The binder covered a surface of strands, helices and loops on the target, a HupH hydrogenase expression protein C-terminal domain-containing protein. This surface mixed small hydrophobic patches with charged arginines and aspartates.

Target sequence: MTSLSDIPVLAPRGEPLPGESPVVSAVLNQVMELLAQFLASGTAAALDLRRVPRMDAATYQQLKDALSTGEVTATVAADVRVEISETQYPGVWWVTHRNERGDIVTELIEVTEVPAILKSHVADMRAGLQRLEQALALPSSREGTPAPA

Starting minibinder, 93 residues: SSDSITEEELEELRRALEEAARSLGQLAALLLAAVPRSKREKIHEAFKDYYDNGGNVTREQFAEALRKLLEAARDDEELRRVAQVVLDVVEAN

This is the structural model for those sequences.
């Protein structure tokens, strides 16, 4: 019978690849921990890339290459634009908020099933239902447009 | 840049990453995600200085943007409650 002392310690920190920035390795290990936390408890989390120290342009590009891309992209096309890209790790999302000039205001690695900003709000859905009802049920209702919700 | 990192430097980096997870940028993103799109324009207007400065603001400046939002939302109880929760988090420091 195997003793409990023979069971390996789970979740050891990964060793950096040769030539990999220590900053990139640290970020990847933190992302791994957040993903493990999500799988264990369902708790979503995010990491603000602009708060990571020593994130120079080369390091940023190494991190972007390391996380790569997955199958999903999305855009919230408004005055303040949000760009969302799934990384190669399901549940790990690269999320960028830009101002009207295109400057990055916030940049996150979000660890969750789906980034929250993509979820339709109930109030928006109710307004959409009202617009559909007007378009389909009452031809005379095409004369009036509801005020923006 | 150096390829080696001391244990003290690695621990300092770990603490900085934990701080980054509770940043003003994350709070701004959560605020936007918590409200319907019709109310996001009020957030963008109240947070104009935040967005114009590329998110490079102090906690006090961020709190001021939230207070502007609270004033702009005088007649919107739901928006006021969300904004107040975020303000409480900012001011807990």
């Amino acid at each position: 019978m195997t003793s409990l002392s023979d069971i390996p310690v789970l979740a050891p920190r990964g060793e950096p690849l040769p030539g990999e920035s220590p900053v990139v390795s640290a970020v990847l290990n933190q992302v791994m921990e957040l993903l493990a936390q999500f799988l264990a408890s369902g708790t979503a989390a995010a990491l603000d890339l602009r708060r990571v120290p020593r994130m120079d342009a080369a390091t940023y590009q190494q991190l972007k290459d390391a996380l790569s891309t997955g199958e999903v992209t999305a855009t919230v096309a408004a005055d303040v634009r949000v760009e969302i890209s799934e990384t190669q790790y399901p549940g790990v999302w690269w999320v960028t908020h830009r101002n009207e000039r295109g400057d990055i205001v916030t940049e996150l690695i979000e660890v969750t099933e789906v980034p929250a900003i993509l979820k339709s709000h109930v109030a928006d859905m109710r307004a959409g239902l009202q617009r559909l009802e007007q378009a389909l049920a009452l031809p005379s209702s095409r004369e009036g447009t509801p005020a923006p919700a | 840049s150096s390829d080696s990192i001391t244990e003290e430097e690695l621990e300092e980096l770990r603490r900085a990453l934990e701080e980054a997870a509770r940043s003003l940028g994350q709070l701004a993103a959560l605020l936007l995600a918590a409200v319907p799109r019709s109310k996001r324009e009020k957030i963008h207007e109240a947070f104009k200085d935040y967005y114009d400065n590329g998110g490079n603001v102090t906690r006090e400046q961020f709190a001021e943007a939230l207070r502007k939002l609270l004033e702009a939302a005088r007649d919107d109880e739901e928006l006021r409650r969300v904004a107040q929760v975020v303000l409480d988090v900012v001011e807990a420091n």

All structures and binding changes described here were computed rather than measured. Each design introduced swaps into the reference, meaning the best binder so far, initially the starting sequence. Residues belong to the binder unless marked as the target's.

## Design 1: S2G+T6S

When S2G+T6S was introduced, the predicted complex was far weaker. Neither N-terminal loop residue had touched the target steadily, and the variant could not be placed reliably, so the contacts did not explain the loss.

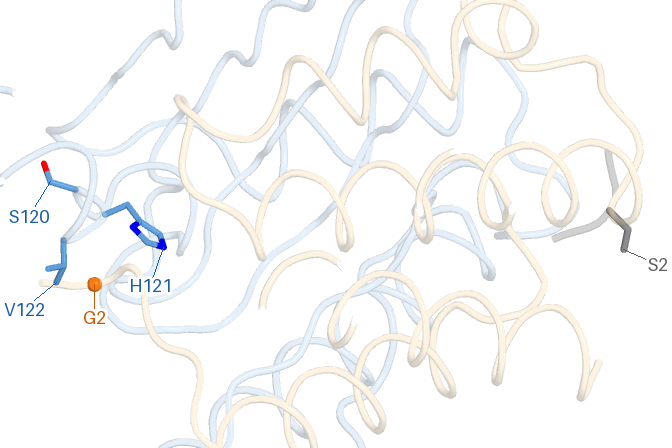
S2G overlaid on the reference pose, with the old side chain gray, the new residue orange, and target S120, H121 and V122 blue. Here and below, any dashes link polar atoms that lie close in one sampled model; the text counts only contacts that most of the models share.

## Design 2: A20N+D52E

In our computational screen, A20N+D52E was predicted to weaken binding greatly. A20 in helix 1 had made no lasting contact, whereas D52 in helix 3 had formed a salt bridge and a backbone hydrogen bond with target R101. No dependable binding mode emerged. Asparagine may have destabilized helix 1, but neither swap was tested alone.

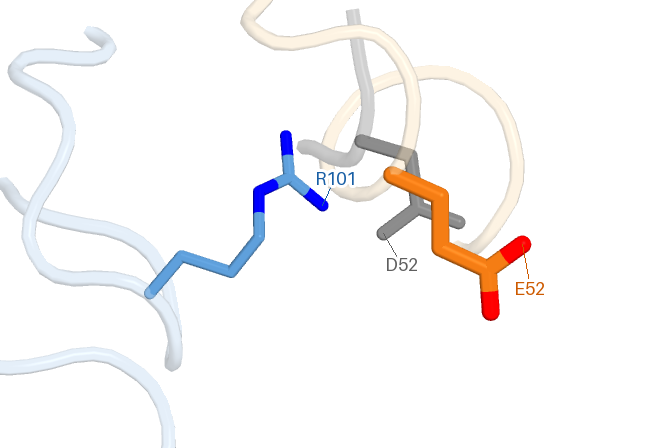
D52E overlaid on the reference pose beside target R101.

## Design 3: E19A+Q26Y

According to the model, E19A+Q26Y likely left complex formation unaffected. Position 19 in helix 1 stayed off the interface. In helix 2, Q26 had rested against target A46, and the larger tyrosine also reached target A45, L108 and E110. The broader contact brought no evident benefit, and neither swap was kept.

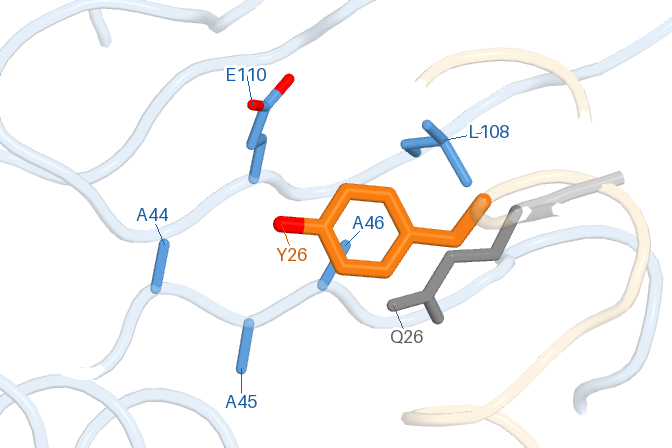
Q26Y with target A44, A45, A46, L108 and E110.

## Design 4: H44F+G54N+R74K

The H44F+G54N+R74K mutant showed enhanced predicted binding and became the reference. In helix 3, F44 kept the histidine's contact with target V80 and added target D79. In the following loop, N54 retained the backbone hydrogen bond to target R50, formed hydrogen bonds to target N99 and R101, and lay against target D103. Loop position 74 remained out of contact, while L32 replaced R40 against target I117.

Better hydrophobic packing at 44 or the added side chain at 54 could have contributed, but their effects were not separated.

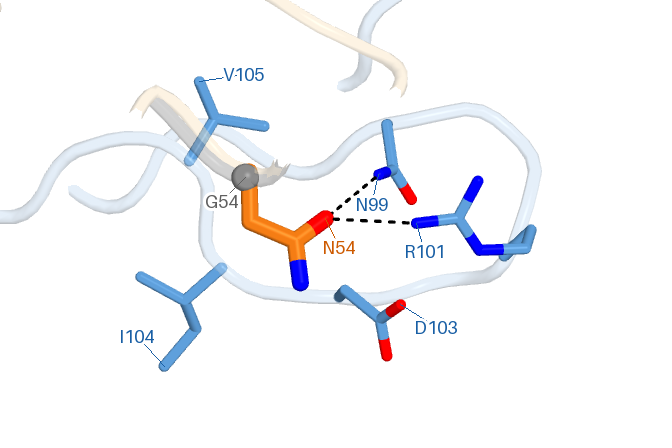
G54N with target N99, R101, D103, I104 and V105.

## Design 5: S2D+D3L+A29T

With S2D+D3L+A29T introduced, the modelled complex was about as tight as the reference, which was retained. Position 2 lost its faint contacts, and position 3 shifted from target R126 to V122. In helix 2, T29 packed against target H97 and L108, which alanine had only grazed, and hydrogen-bonded to that histidine. Any gain may have been offset as E41 approached the like-charged target D79.

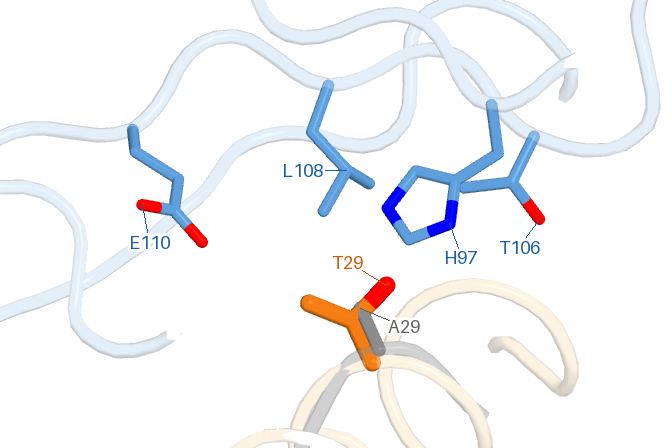
A29T with target H97, T106, L108 and E110.

## Design 6: R40L+F44L

The screen predicted that R40L+F44L would sharply weaken binding. In helix 3, R40 had only brushed target I117 and H121, while F44 had covered target D79 and V80. The variant had no well-defined position on the target. Leucine may have substituted poorly for the flat ring, although removing the arginine could also have mattered.

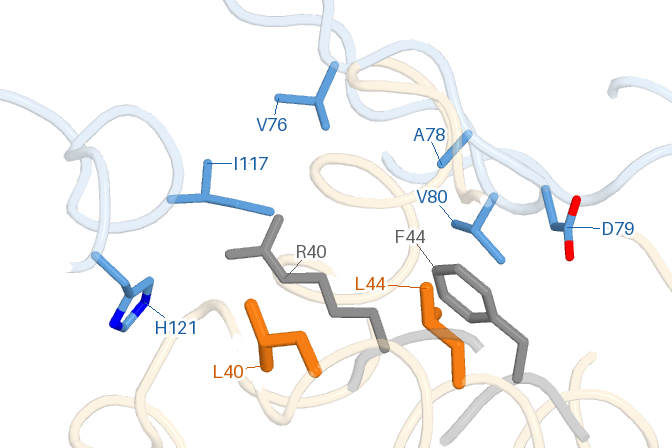
R40L+F44L overlaid on the reference pose near target A78, D79, V80, I117 and H121.

## Design 7: A34T+G55Y

A34T+G55Y likely disfavored complex formation, and by a large computed margin. Position 34 in helix 2 stayed in marginal contact with target H121. Y55 leaned on target R50, which glycine had scarcely reached, but neighboring N54 lost its hydrogen bonds to target R50, N99 and R101. R40 regained contact with target I117. The pattern suggested that a bulky residue in place of the flexible glycine distorted the loop.

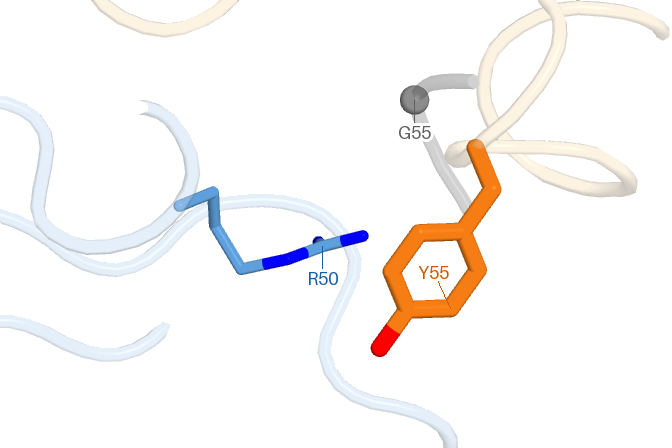
G55Y beside target R50, with the old binder overlaid on the new pose.

## Design 8: S23Y+A33E+Y51S

Predicted binding was greatly diminished in the S23Y+A33E+Y51S mutant, and its placement was uncertain. Loop residue S23 had hydrogen-bonded to target D48, A33 in helix 2 had nestled against target A116 and I117, and Y51 in helix 3 had covered target V80 and V105. Crowding a polar contact, putting a charge on a hydrophobic patch and removing an aromatic ring were all plausible causes.

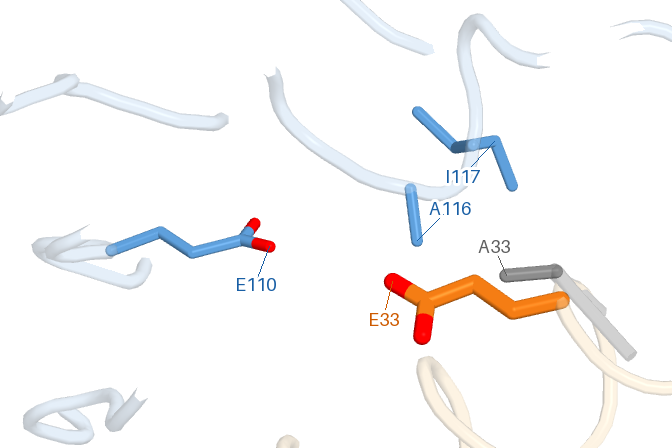
A33E with target E110, A116 and I117.

## Design 9: G25I+A34G+V35Y

When G25I+A34G+V35Y was introduced, the computed complex was much weaker. In helix 2, G25 had lightly touched target D48 and T106. A34 had grazed target H121, to which loop residue V35 made a backbone hydrogen bond. Isoleucine may have lacked room, or the new glycine may have loosened the helix, but no trustworthy structure was available to distinguish the swaps.

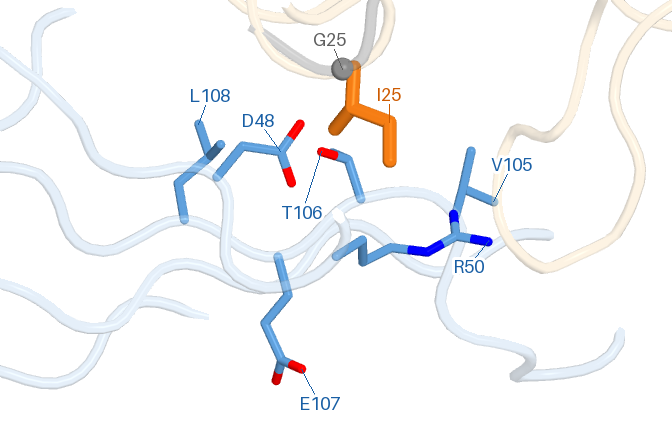
G25I overlaid on the reference pose near target D48, R50, T106 and L108.

## Design 10: D3K+N54R

In the screen, D3K+N54R was predicted to leave binding essentially unchanged, and it was not carried forward. K3 lost the aspartate's contact with target R126. R54 kept the backbone bond to target R50 and the packing against target D103, but not the hydrogen bonds to target N99 and R101. Those bonds therefore appeared dispensable.

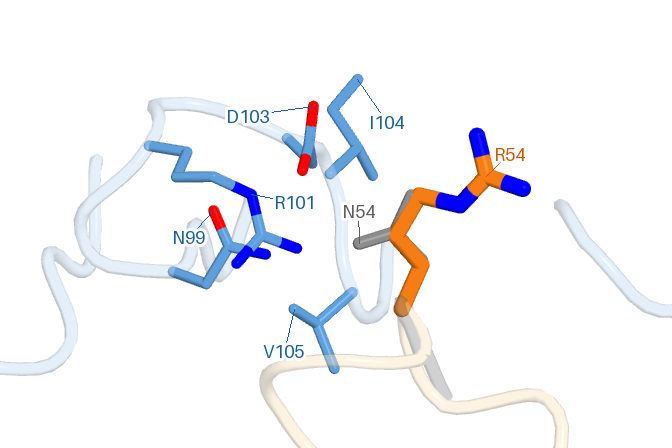
N54R with target N99, R101, D103, I104 and V105.

## Design 11: Q26Y+S38E+N54F

In the model, Q26Y+S38E+N54F likely disfavored complex formation. Y26 spread across the target as in design 3, and E38 in helix 3 lost a faint contact with target D124. F54 gave up the hydrogen bonds to target N99 and R101, and N56 lost its bond to target R50. R37 gained a salt bridge to target D124, while E41 neared target D79. Phenylalanine may have suited the polar target loop poorly, though charge repulsion could also have contributed.

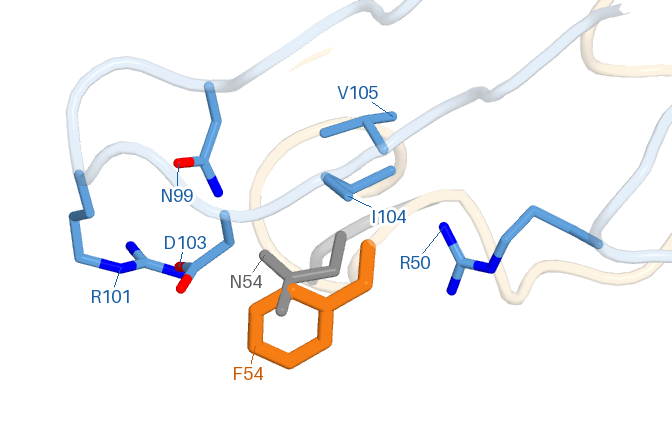
N54F with target R50, N99, R101 and D103.

## Design 12: R37H+Y50N

The R37H+Y50N mutant, altered twice in helix 3, had markedly diminished predicted binding. H37 preserved both the packing and the backbone bond with target D124. N50, however, lost the tyrosine's contact with target V105. Nearby, Y51 settled against target N99, and N54 lost its bond to target R101. Removal of aromatic cover from the valine seemed the likelier cause.

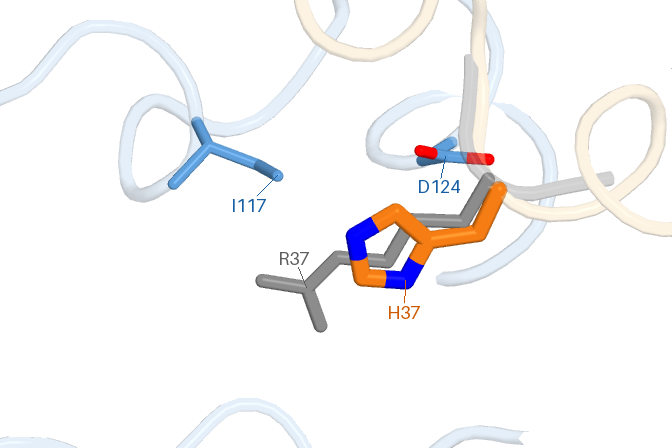
R37H with target I117 and D124.

## Design 13: S1Y+G25L+P36M

Introducing S1Y+G25L+P36M made the predicted complex far weaker, with no reliable bound arrangement. S1 had been free of the target, G25 had skimmed target D48 and T106, and loop residue P36 had rested on target H121 and A123. As in design 9, the result was consistent with limited room at position 25, although other swaps were present both times.

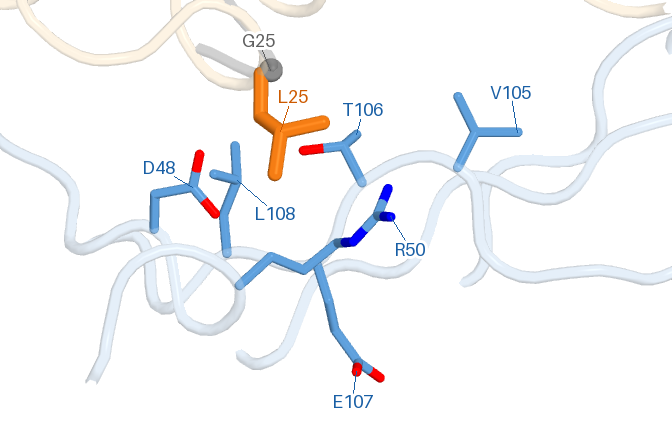
G25L overlaid on the reference pose near target D48, R50, T106 and L108.

## Design 14: R22D+S38N

Our screen predicted that R22D+S38N would strengthen binding greatly, and this design became the reference. Loop residue R22 had made no persistent contact, whereas D22 formed a backbone hydrogen bond with target R51. N38, like the serine before it, only grazed target D124. Replacing a positive charge with a negative one near target R50 and R51 plausibly helped, but R22D was not tested alone.

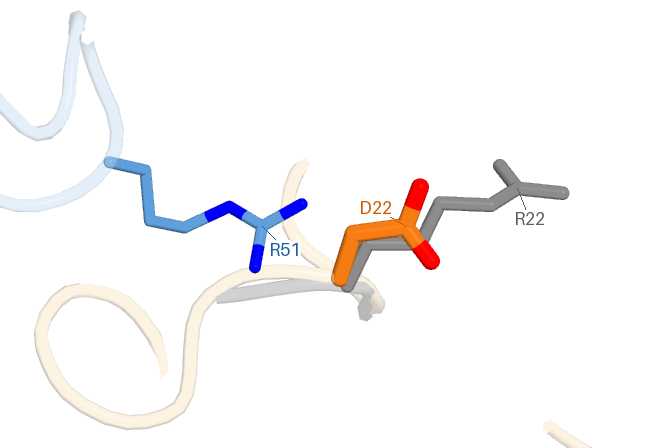
R22D beside target R51.

## Design 15: P36N+D52E+N54T

P36N+D52E+N54T likely left modelled complex formation unaffected, and the reference stood. N36 still lay against target H121 and A123, and E52 kept the backbone bond to target R101. T54 held on to target R50 and D103 while losing the hydrogen bonds to target N99 and R101, much as arginine had. The tolerance of D52E here pointed toward A20N as the problem in design 2.

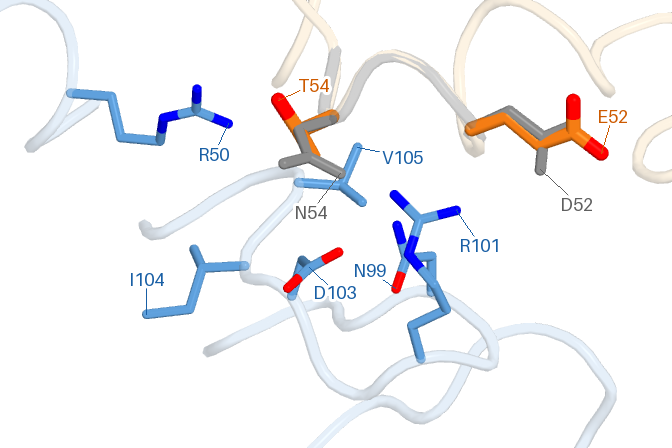
D52E+N54T with target R50, N99, R101 and D103.

## Design 16: D22Y+N54F

In the D22Y+N54F mutant, computed binding was severely diminished. Y22 lost the backbone bond to target R51, and F54 again lacked the bonds to target N99 and R101. L32 parted from target I117 and F44 from target A78, although D52 gained a salt bridge to target R101. The result supported a role for D22, but N54F had also appeared in the weaker design 11 and may have shared responsibility.

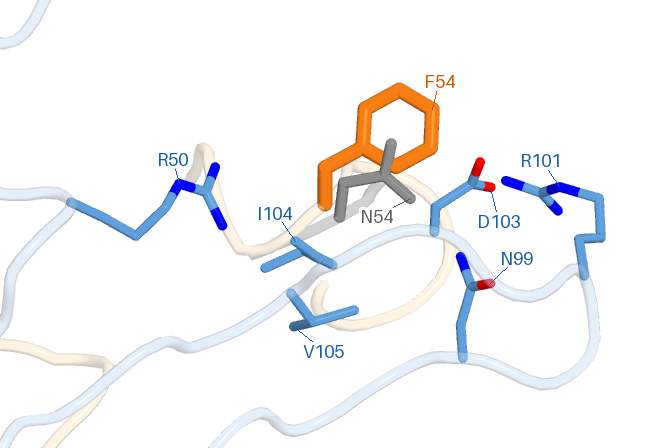
N54F with target R50, N99, R101, D103 and V105.

## The resulting binder and the target's preferences

Design 14 was the best overall, with far stronger predicted binding than the start and a confidently modelled interface. It carried R22D+S38N+H44F+G54N+R74K.

Final sequence: SSDSITEEELEELRRALEEAADSLGQLAALLLAAVPRNKREKIFEAFKDYYDNNGNVTREQFAEALRKLLEAAKDDEELRRVAQVVLDVVEAN

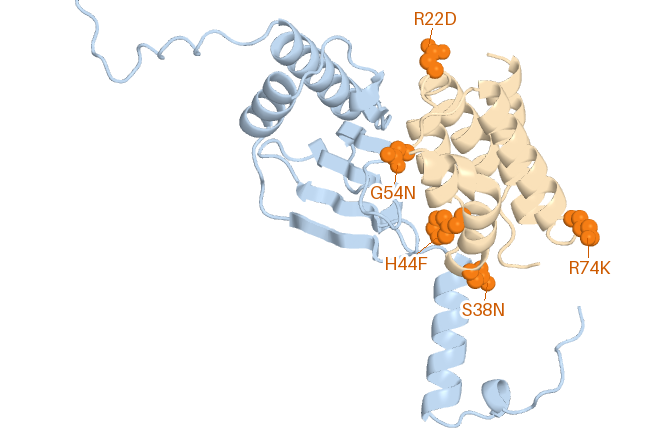
The whole final complex, with the target pale blue, the binder pale orange and the side chains that differ from the start as orange spheres.

The predictions favored aromatic residues at binder positions 44, 50 and 51 over target V80 and V105, together with L32 and a small A33 on the patch formed by target A116 and I117. Around these, they favored an acidic residue at 22 near target R51 and hydrogen bonds from S23, Q26 and N56 to target D48, A46 and R50, respectively. Positions 37, 52 and 54 supplied backbone bonds, and 54 accepted polar asparagine, arginine or threonine.

The predictions disfavored designs with bulk at G25 or G55, charge at 33, phenylalanine at 54, tyrosine at 22 or 23, or loss of the aromatic rings. Extra contacts at 26 or 29 brought no clear gain. Because every design combined swaps, these preferences for individual positions remained inferences.